Q: The target is a bacterial phosphoribosyl-ATP pyrophosphatase, with this sequence: MKCGISAAMFEQVYEVIRERKQSSPEKSYVASLMTKGTDAILKKIGEESAEVIIAAKNKNRDEQIHEITDLCFHMLVLMVDQGLTPEDISREFEKRFGQSGLEEKAQRQ

The starting design is a 71-residue minibinder: SNLSPEEIAALRALLALSQAVAQALRNNKKAAREFVEKQQRLIRKHFPDQEAPEFKEVLRELQELKDEVDQ

Predicted complex (target, then binder):
């Protein structure tokens, strides 16, 4: 499991989203989305998921990177909305794929 | 069919995604309708053989999904 630079980057984006959540909806896309509520966030996740599928079908590298980034961003928005953290996700990955990932979670008890 | 296996798989994945998201939005008819309408537009825009049976079937099922959302 890669938790180093990639985890730090997502943690940084997560914290930016938390800060932007405090802004007025008129001045921040994040605040606007949060004010509209969870359904608006779920709608964006669905829309970006469809764009990822299409970009992959078209084998367009730049569009795949763009749309995957957009999907990840909106998943982080959902996490802030629901009180989940990048650390929660990292722990779930460690549970599944950490140093003893092939040896299962029994060793972690 | 003039659609590749990859195109057919993508169409079916987009349909399944649309059904799942619309179900998640079931108590918000406006959001669900807007989402399904956008899926219809994306599919029409990005798939070249719109006469293929698989394409027509997916659009028909999306229209049924939209109609159900509006009820």
């Amino acid at each position: 499991m890669k938790c180093g630079i990639s985890a730090a980057m997502f943690e940084q984006v997560y914290e930016v989203i938390r800060e932007r959540k405090q802004s007025s909806p008129e001045k921040s896309y994040v605040a606007s989305l949060m004010t509209k509520g969870t359904d608006a966030i779920l709608k964006k996740i669905g829309e970006e998921s469809a764009e990822v599928i299409i970009a992959a079908k078209n084998k367009n590298r730049d569009e795949q990177i763009h749309e995957i980034t957009d999907l990840c961003f909106h998943m982080l928005v959902l996490m802030v909305d629901q009180g989940l953290t990048p650390e929660d996700i990292s722990r779930e990955f460690e549970k599944r794929f950490g140093q003893s990932g092939l040896e299962e979670k029994a060793q972690r008890q | 069919s003039n659609l590749s296996p990859e195109e057919i798989a993508a169409l079916r994945a987009l349909l399944a995604l649309s059904q799942a998201v619309a179900q998640a939005l079931r108590n918000n008819k406006k959001a669900a309708r807007e989402f399904v309408e956008k899926q219809q537009r994306l599919i029409r825009k990005h798939f070249p053989d719109q006469e293929a049976p698989e394409f027509k079937e997916v659009l028909r099922e999306l229209q049924e999904l939209k109609d159900e959302v509006d009820q």

How does it sit on the target?

A: All structures and binding changes here are computed predictions, not measurements. Two binder helices lie against a helical stretch of the target. Binder L14, L17, F35, L42 and H46 cover target G46, E47, S49, A50, E51, I53 and I54. At one end, binder L25 and N28 meet target D39, while binder E34 and K38 form salt bridges with target K43 and E47, respectively. At the other, binder E7, A10, H46 and F47 gather around target K57.

Q: The first round makes L25Y and K38N. Binder L25 rests against target D39 and K43, and K38 pairs with target E47. How does binding compare with the start, our baseline?

A: It is predicted to be far worse, with no reliable bound arrangement. Asparagine cannot keep the salt bridge, and tyrosine may be too bulky, but their effects cannot be separated.

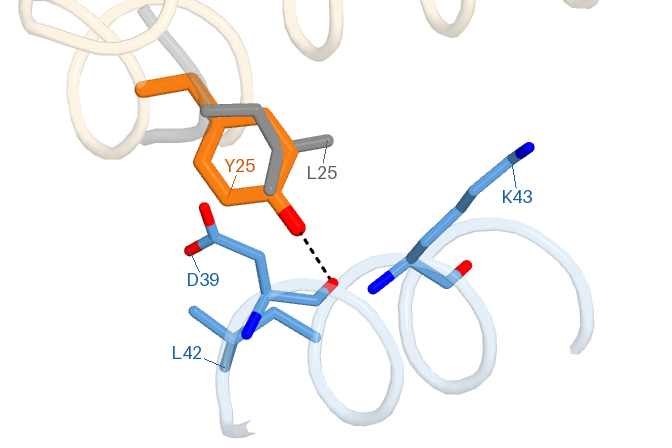
L25Y beside target D39, L42 and K43, with the old side chain gray, the new one orange and the target residues blue. Here and below, any dashes link polar atoms that lie close in one sampled model; the text counts only contacts that most of the models share.

Q: Next come L25E, again by target D39 and K43, and F35Y, whose original ring lies over target G46 and E47. Keep or toss?

A: Toss; predicted binding worsens greatly, and the binder's placement becomes uncertain. Glutamate may be repelled by target D39, and tyrosine's hydroxyl may be awkward to bury against the helix.

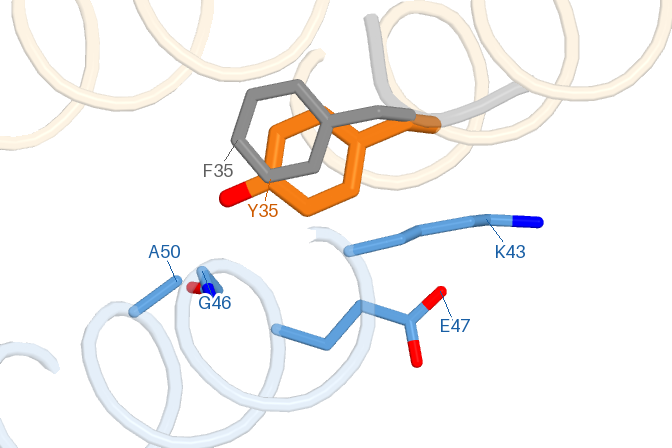
F35Y with target K43, G46, E47 and A50.

Q: L17I alters a leucine touching target S49 and A50, while F35E replaces the ring over target G46 and E47. Is this a stronger or weaker candidate?

A: Much weaker, by the prediction, which yields no trustworthy complex. Trading a ring for a negative charge beside target E47 looks costly, though isoleucine's different branching could also disturb the fit.

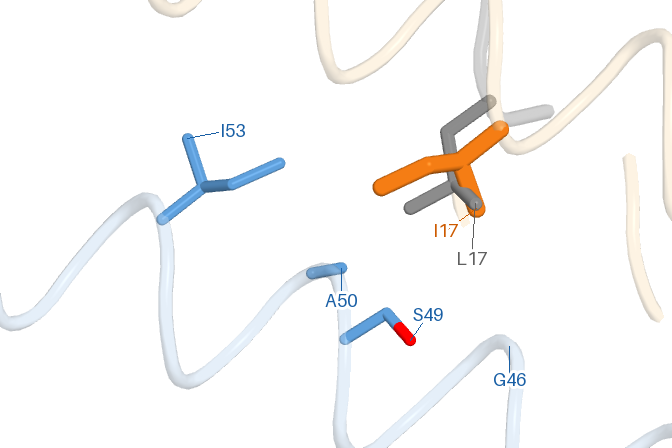
L17I with target G46, S49, A50 and I53.

Q: Now L25E, by target D39 and K43, comes with F47K, in a loop that leans on target K57. True or false: this binds less tightly than the baseline.

A: True, it is expected to bind far less tightly. Its contacts are unresolved, but each change swaps a hydrophobic side chain for a charge near a like charge, on target D39 or K57, so repulsion is plausible.

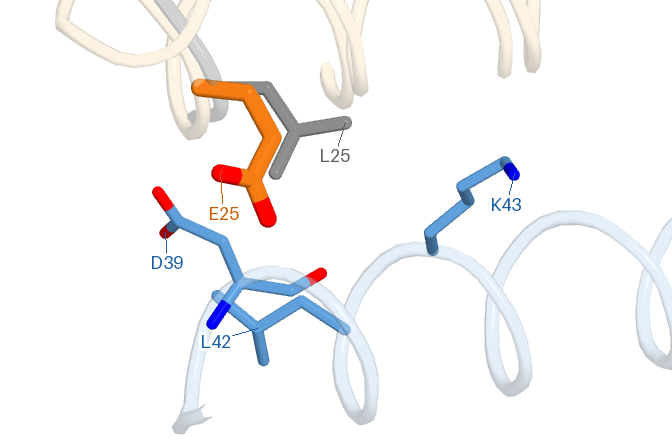
L25E, with the variant laid onto the earlier design's pose, near target D39, L42 and K43.

Q: Is binding worse or better with L25R and A31G? Binder L25 contacts target D39 and K43, while A31 only grazes that lysine.

A: Far worse, as modelled. Binder R25 keeps both contacts and adds a salt bridge to target D39, but G31 has no lasting contact. Binder N28 also stops packing against target D39, and binder E34 loses its bridge to target K43. The new charge pair may come at its neighbours' expense, and glycine may loosen the second helix.

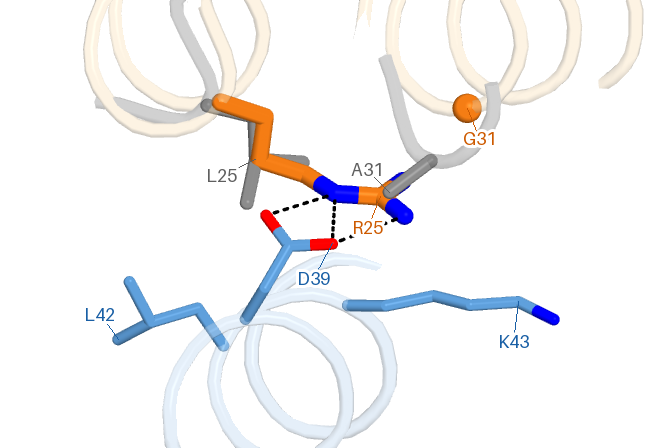
L25R and A31G near target D39, L42 and K43.

Q: L17S replaces the leucine on target S49 and A50, and A31V enlarges the alanine brushing target K43. How does that compare with the baseline?

A: Computed binding is much worse. Binder V31 reaches target D39 and K43, and binder L25 gains target L42. However, S17 loses steady contact, binder N28 no longer packs against target D39, and the bridges to target K43 and E47 disappear. Serine is probably too small and polar to replace leucine, though valine may share the blame.

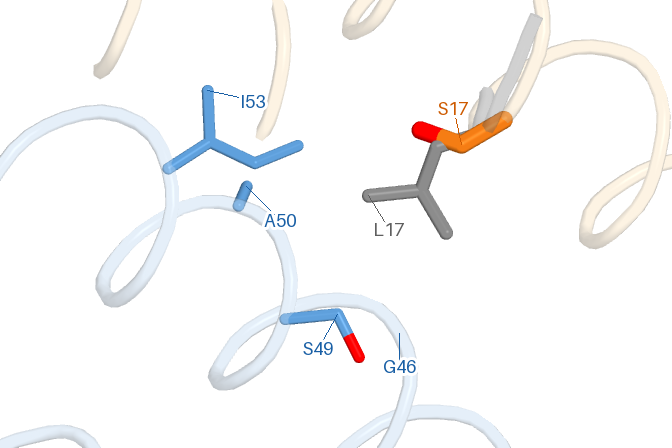
L17S with target G46, S49, A50 and I53.

Q: E7D alone shortens a glutamate lying against target K57. Do we keep it or toss it?

A: Keep; predicted binding improves, and this becomes the baseline. Binder D7 forms a salt bridge with target K57, where glutamate only packed against it. The shorter side chain seems to place the same charge better.

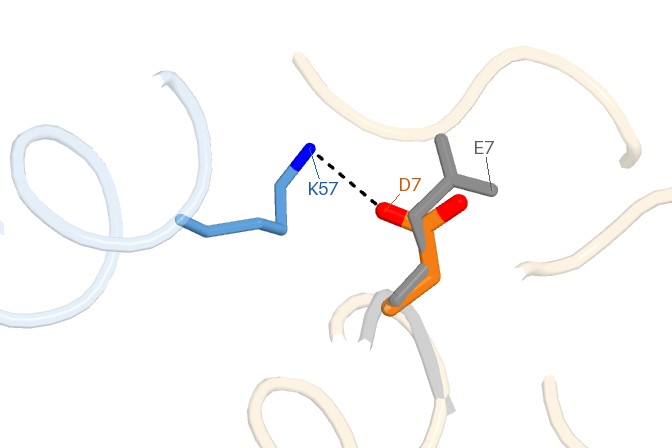
E7D beside target K57.

Q: In this baseline, binder L42 touches target A50 and I54, and binder F47 touches target K57. Would L42M with F47D be stronger or weaker?

A: Far weaker, the prediction suggests, with no dependable docking. An acid near a lysine sounds attractive, but aspartate lacks the ring's broad surface for packing along the lysine's carbon chain. The more flexible methionine may cost something too.

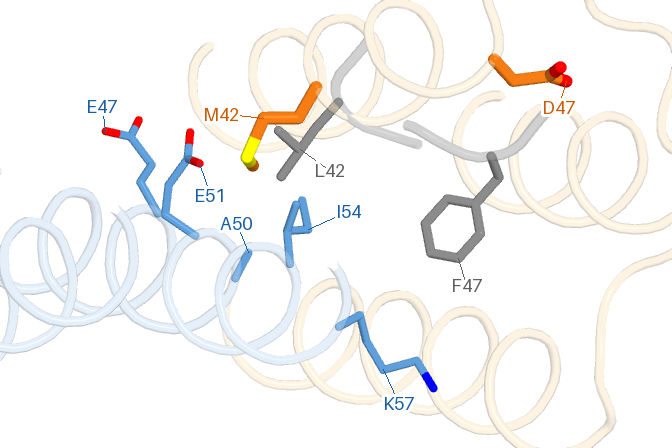
L42M and F47D with target E47, A50, E51, I54 and K57.

Q: V21L enlarges a valine that skims target L42 and G46, and F47D again replaces the ring on target K57. True or false: binding is looser than the baseline's.

A: True, much looser in the model, and the binder cannot be placed with confidence. F47D is the common suspect in these two rounds, although it is not tested alone and leucine could cause crowding.

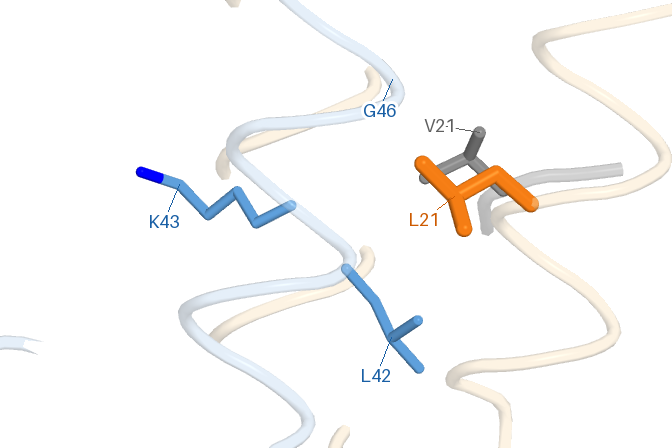
V21L near target L42, K43 and G46.

Q: Is binding worse or better with D7H, which replaces the aspartate paired with target K57?

A: Predicted binding is far worse, and no clear complex emerges. Histidine is mostly neutral, so it offers the lysine none of the negative charge that both glutamate and aspartate supply, which likely explains the loss.

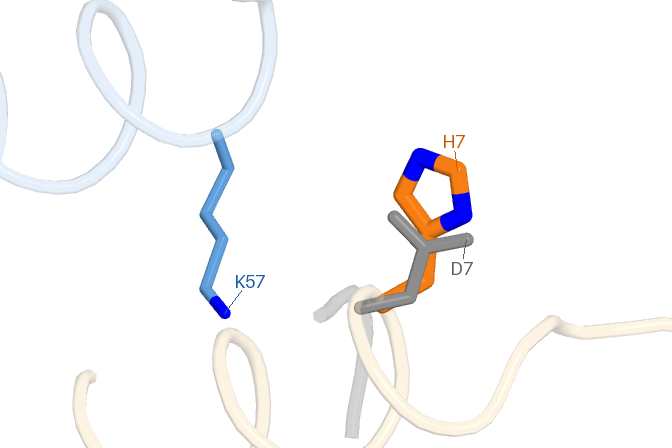
D7H beside target K57.

Q: D7T alters that same partner of target K57, and N28M replaces a loop residue hydrogen-bonded to target D39. How does the pair compare with the baseline?

A: It is computed to bind much worse, with its position unsettled. Threonine lacks the charge, which fits the histidine result, but methionine also gives up asparagine's hydrogen-bonding amide.

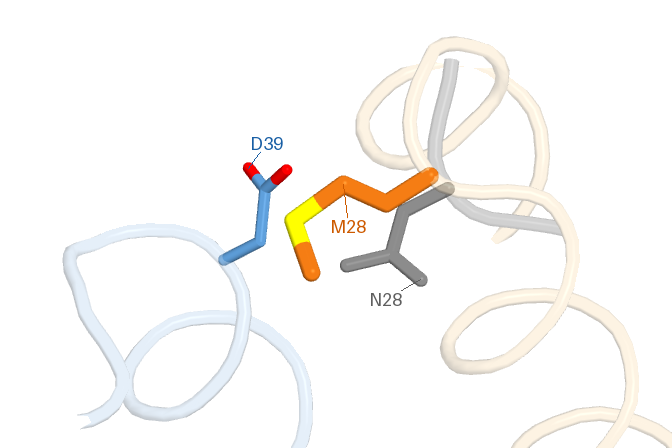
N28M beside target D39.

Q: E6D shortens a residue that hardly reaches target K57, and L14F replaces a leucine nestled among target A50, I53 and I54. Keep or toss?

A: Toss; expected binding drops sharply, leaving no credible contacts to read. A rigid ring may not fit where leucine meets three target residues, though a contribution from E6D cannot be excluded.

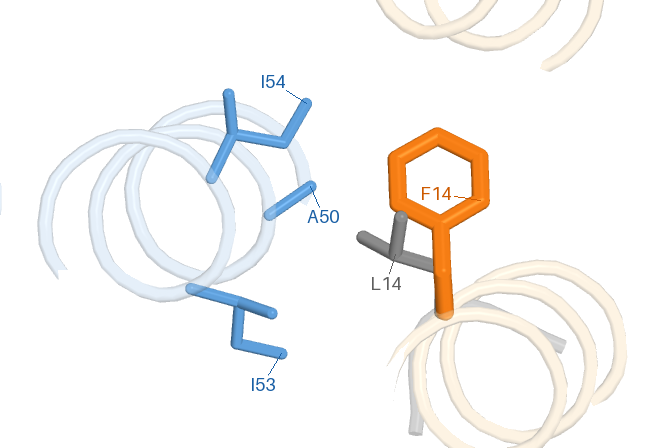
L14F with target A50, I53 and I54.

Q: Would L17F alone, at the contact with target S49 and A50, make a stronger or weaker candidate?

A: A far weaker one, as predicted, with no well-defined placement. Phenylalanine is hydrophobic too, so shape is the likely problem: close against these small target residues, there may be room for leucine but not a ring.

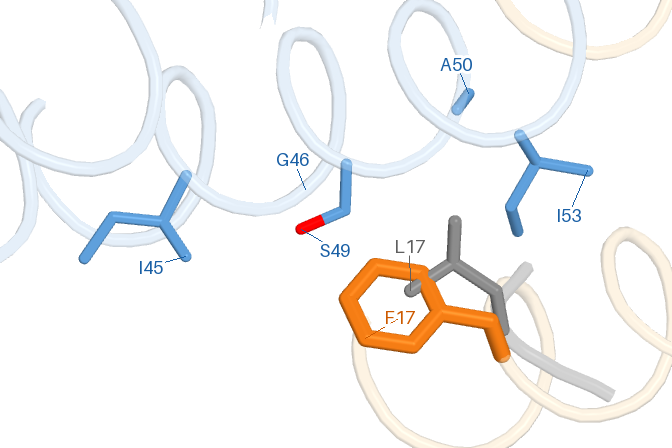
L17F with target I45, G46, S49, A50 and I53.

Q: Binder K38 bridges to target E47 while sitting near the like charge of target K44, and binder H46 rests on target I54. True or false: K38Q with H46W binds less tightly.

A: True, modelled binding is weaker. Binder Q38 still touches target E47, and W46 still touches target I54, but the salt bridge is gone. Its loss may outweigh any relief from repulsion, or tryptophan may fit less well.

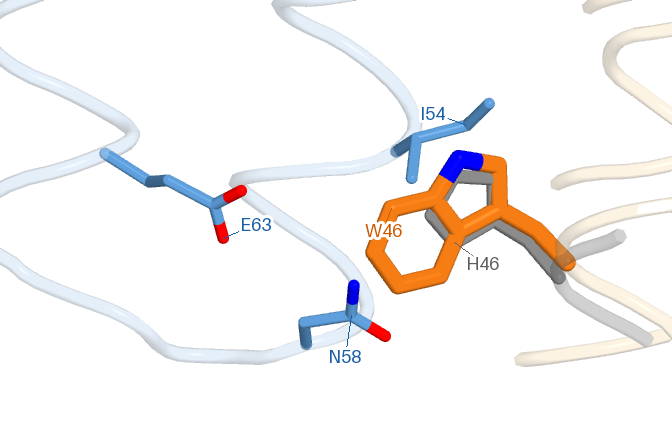
H46W with target I54, N58 and E63.

Q: Is binding worse or better with K38R and F47M, at the binder's contacts with target E47 and K57, respectively?

A: Worse, by the prediction. Binder R38 bridges to both target E47 and E51, and M47 stays against target K57, so the contacts do not explain the decline. Methionine may be a poor substitute for the ring.

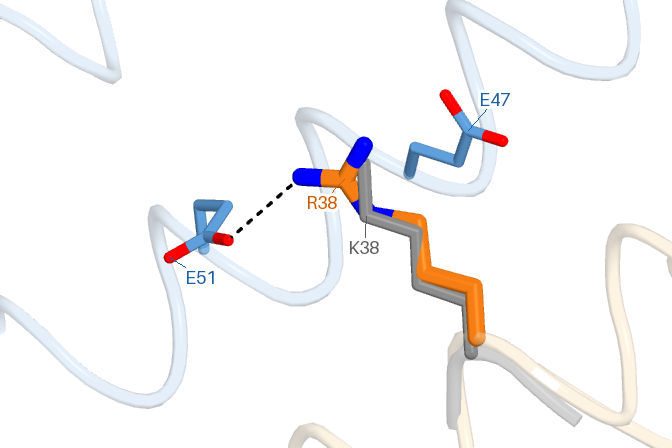
K38R with target E47 and E51.

Q: N27R changes a loop residue with no stable target contact, and A31L enlarges the alanine just reaching target K43. How does this compare with the baseline?

A: It is predicted to bind better, and both changes carry forward. Binder R27 bridges to target D39, L31 lies against target D39 and K43, and binder L25 regains packing on that lysine, although binder N28 lets go of target D39. The added charge pair, the fuller packing or both could be responsible.

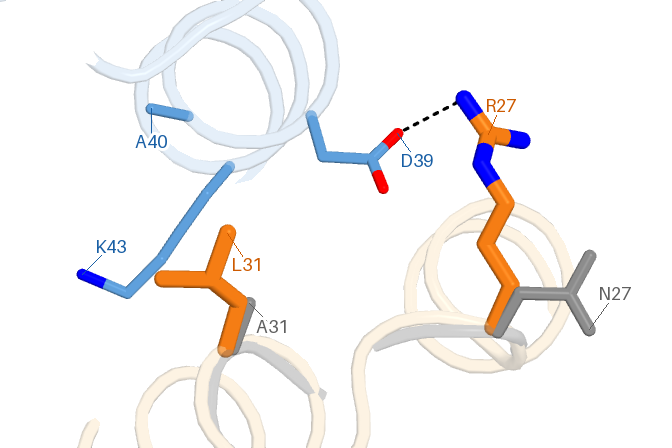
A31L and N27R with target D39, A40 and K43.

Q: P5A replaces a proline early in the first helix, with no regular hold on the target. Keep or toss?

A: Either; computed binding is about the same, so the baseline retains proline. Alanine makes no steady contact either. A bridge appears between binder E6 and target K59, without evident benefit.

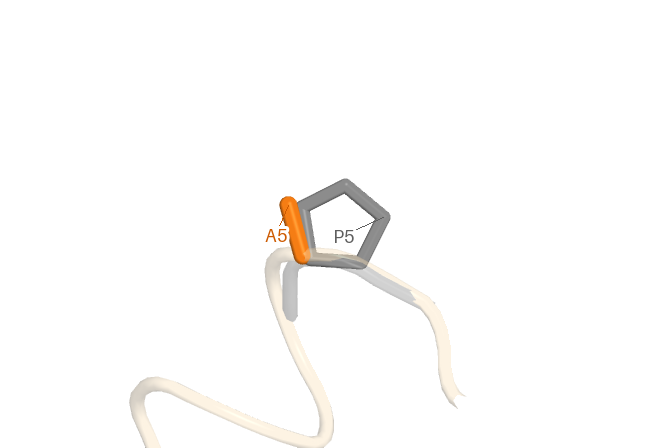
P5A, with no target residue close enough to be drawn.

Q: Binder Q39 lightly brushes target E47 and A50, while binder E61, in the third helix, has no consistent target contact. Is Q39I with E61R stronger or weaker?

A: Stronger, the prediction indicates, and both join the baseline. Binder I39 only grazes target A50, and R61 stays unengaged. Binder H46 recovers a backbone hydrogen bond to target K57, while binder F35 loses a contact with target K43. Binder K38 loses both its bridge to target E47 and its closeness to target K44. These mixed shifts do not clearly explain the gain.

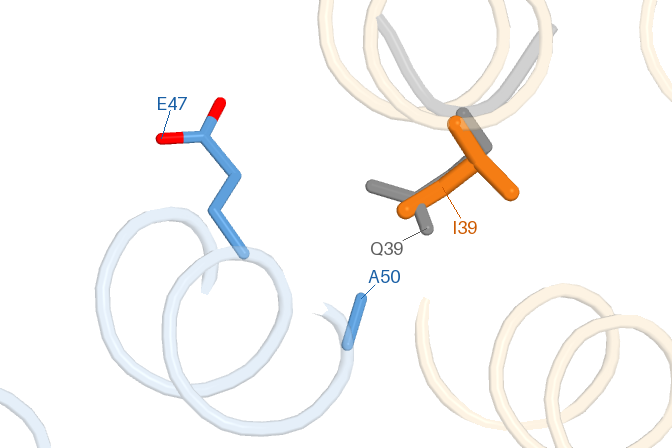
Q39I near target E47 and A50.

Q: E34G removes the acid paired with target K43, and F35M replaces the ring over target G46 and E47. True or false: this binds less tightly than the baseline.

A: True, it is expected to bind less tightly. Binder G34 and M35 only skim target K43 and E47, although binder I39 now settles onto target A50. The lost bridge, the lost ring and glycine's flexibility could all contribute.

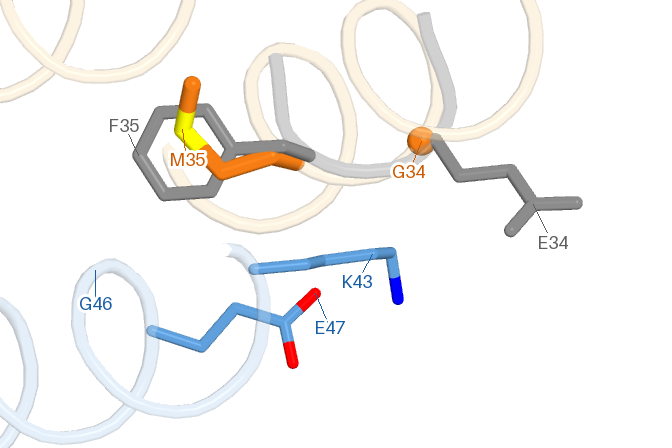
F35M and E34G with target K43, G46 and E47.

Q: Which design comes out best overall?

A: The one carrying E7D, N27R, A31L, Q39I and E61R, which is predicted to bind far better than the start and has a confidently modelled interface. Its sequence is: SNLSPEDIAALRALLALSQAVAQALRRNKKLAREFVEKIQRLIRKHFPDQEAPEFKEVLRRLQELKDEVDQ

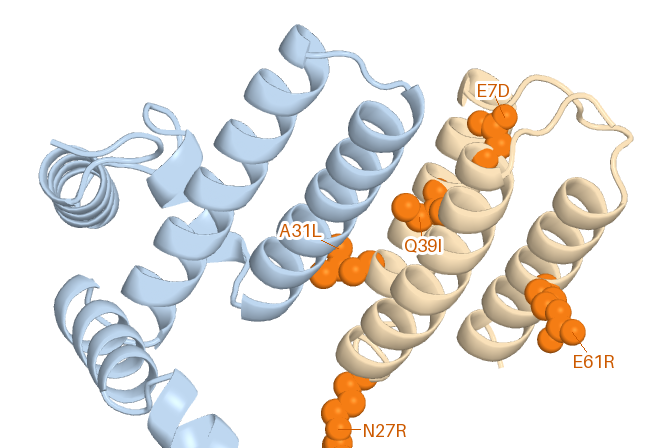
The whole final complex, with the target pale blue, the binder pale orange and the side chains that differ from the start as orange spheres.

Q: So what does this target want from a binder?

A: The predictions favor a closely fitted hydrophobic middle. That means leucines at binder positions 14, 17 and 42 against the target surface from S49 to I54, and phenylalanine at 35 over target G46 and E47. Position 17 looks especially selective, though only its phenylalanine variant is tested alone.

Around target K57, they favor aspartate at binder position 7, supported by the packing of binder A10 and F47 and the backbone hydrogen bond of H46. Around target D39 and K43, they favor leucines at binder positions 25 and 31, with binder E34 pairing with the lysine. Binder R27 arrives with L31, but its bridge is not among the final contacts, so its role is less certain, as are those of I39 and R61.

Avoid a bulky ring at binder position 17 and the loss of the acid at 7. Paired changes also argue against charges at 25, 35 or 47, a ring at 14, and glycine in the second helix. An extra salt bridge is no guarantee of better predicted binding, so weigh each against the packing that may be lost around it.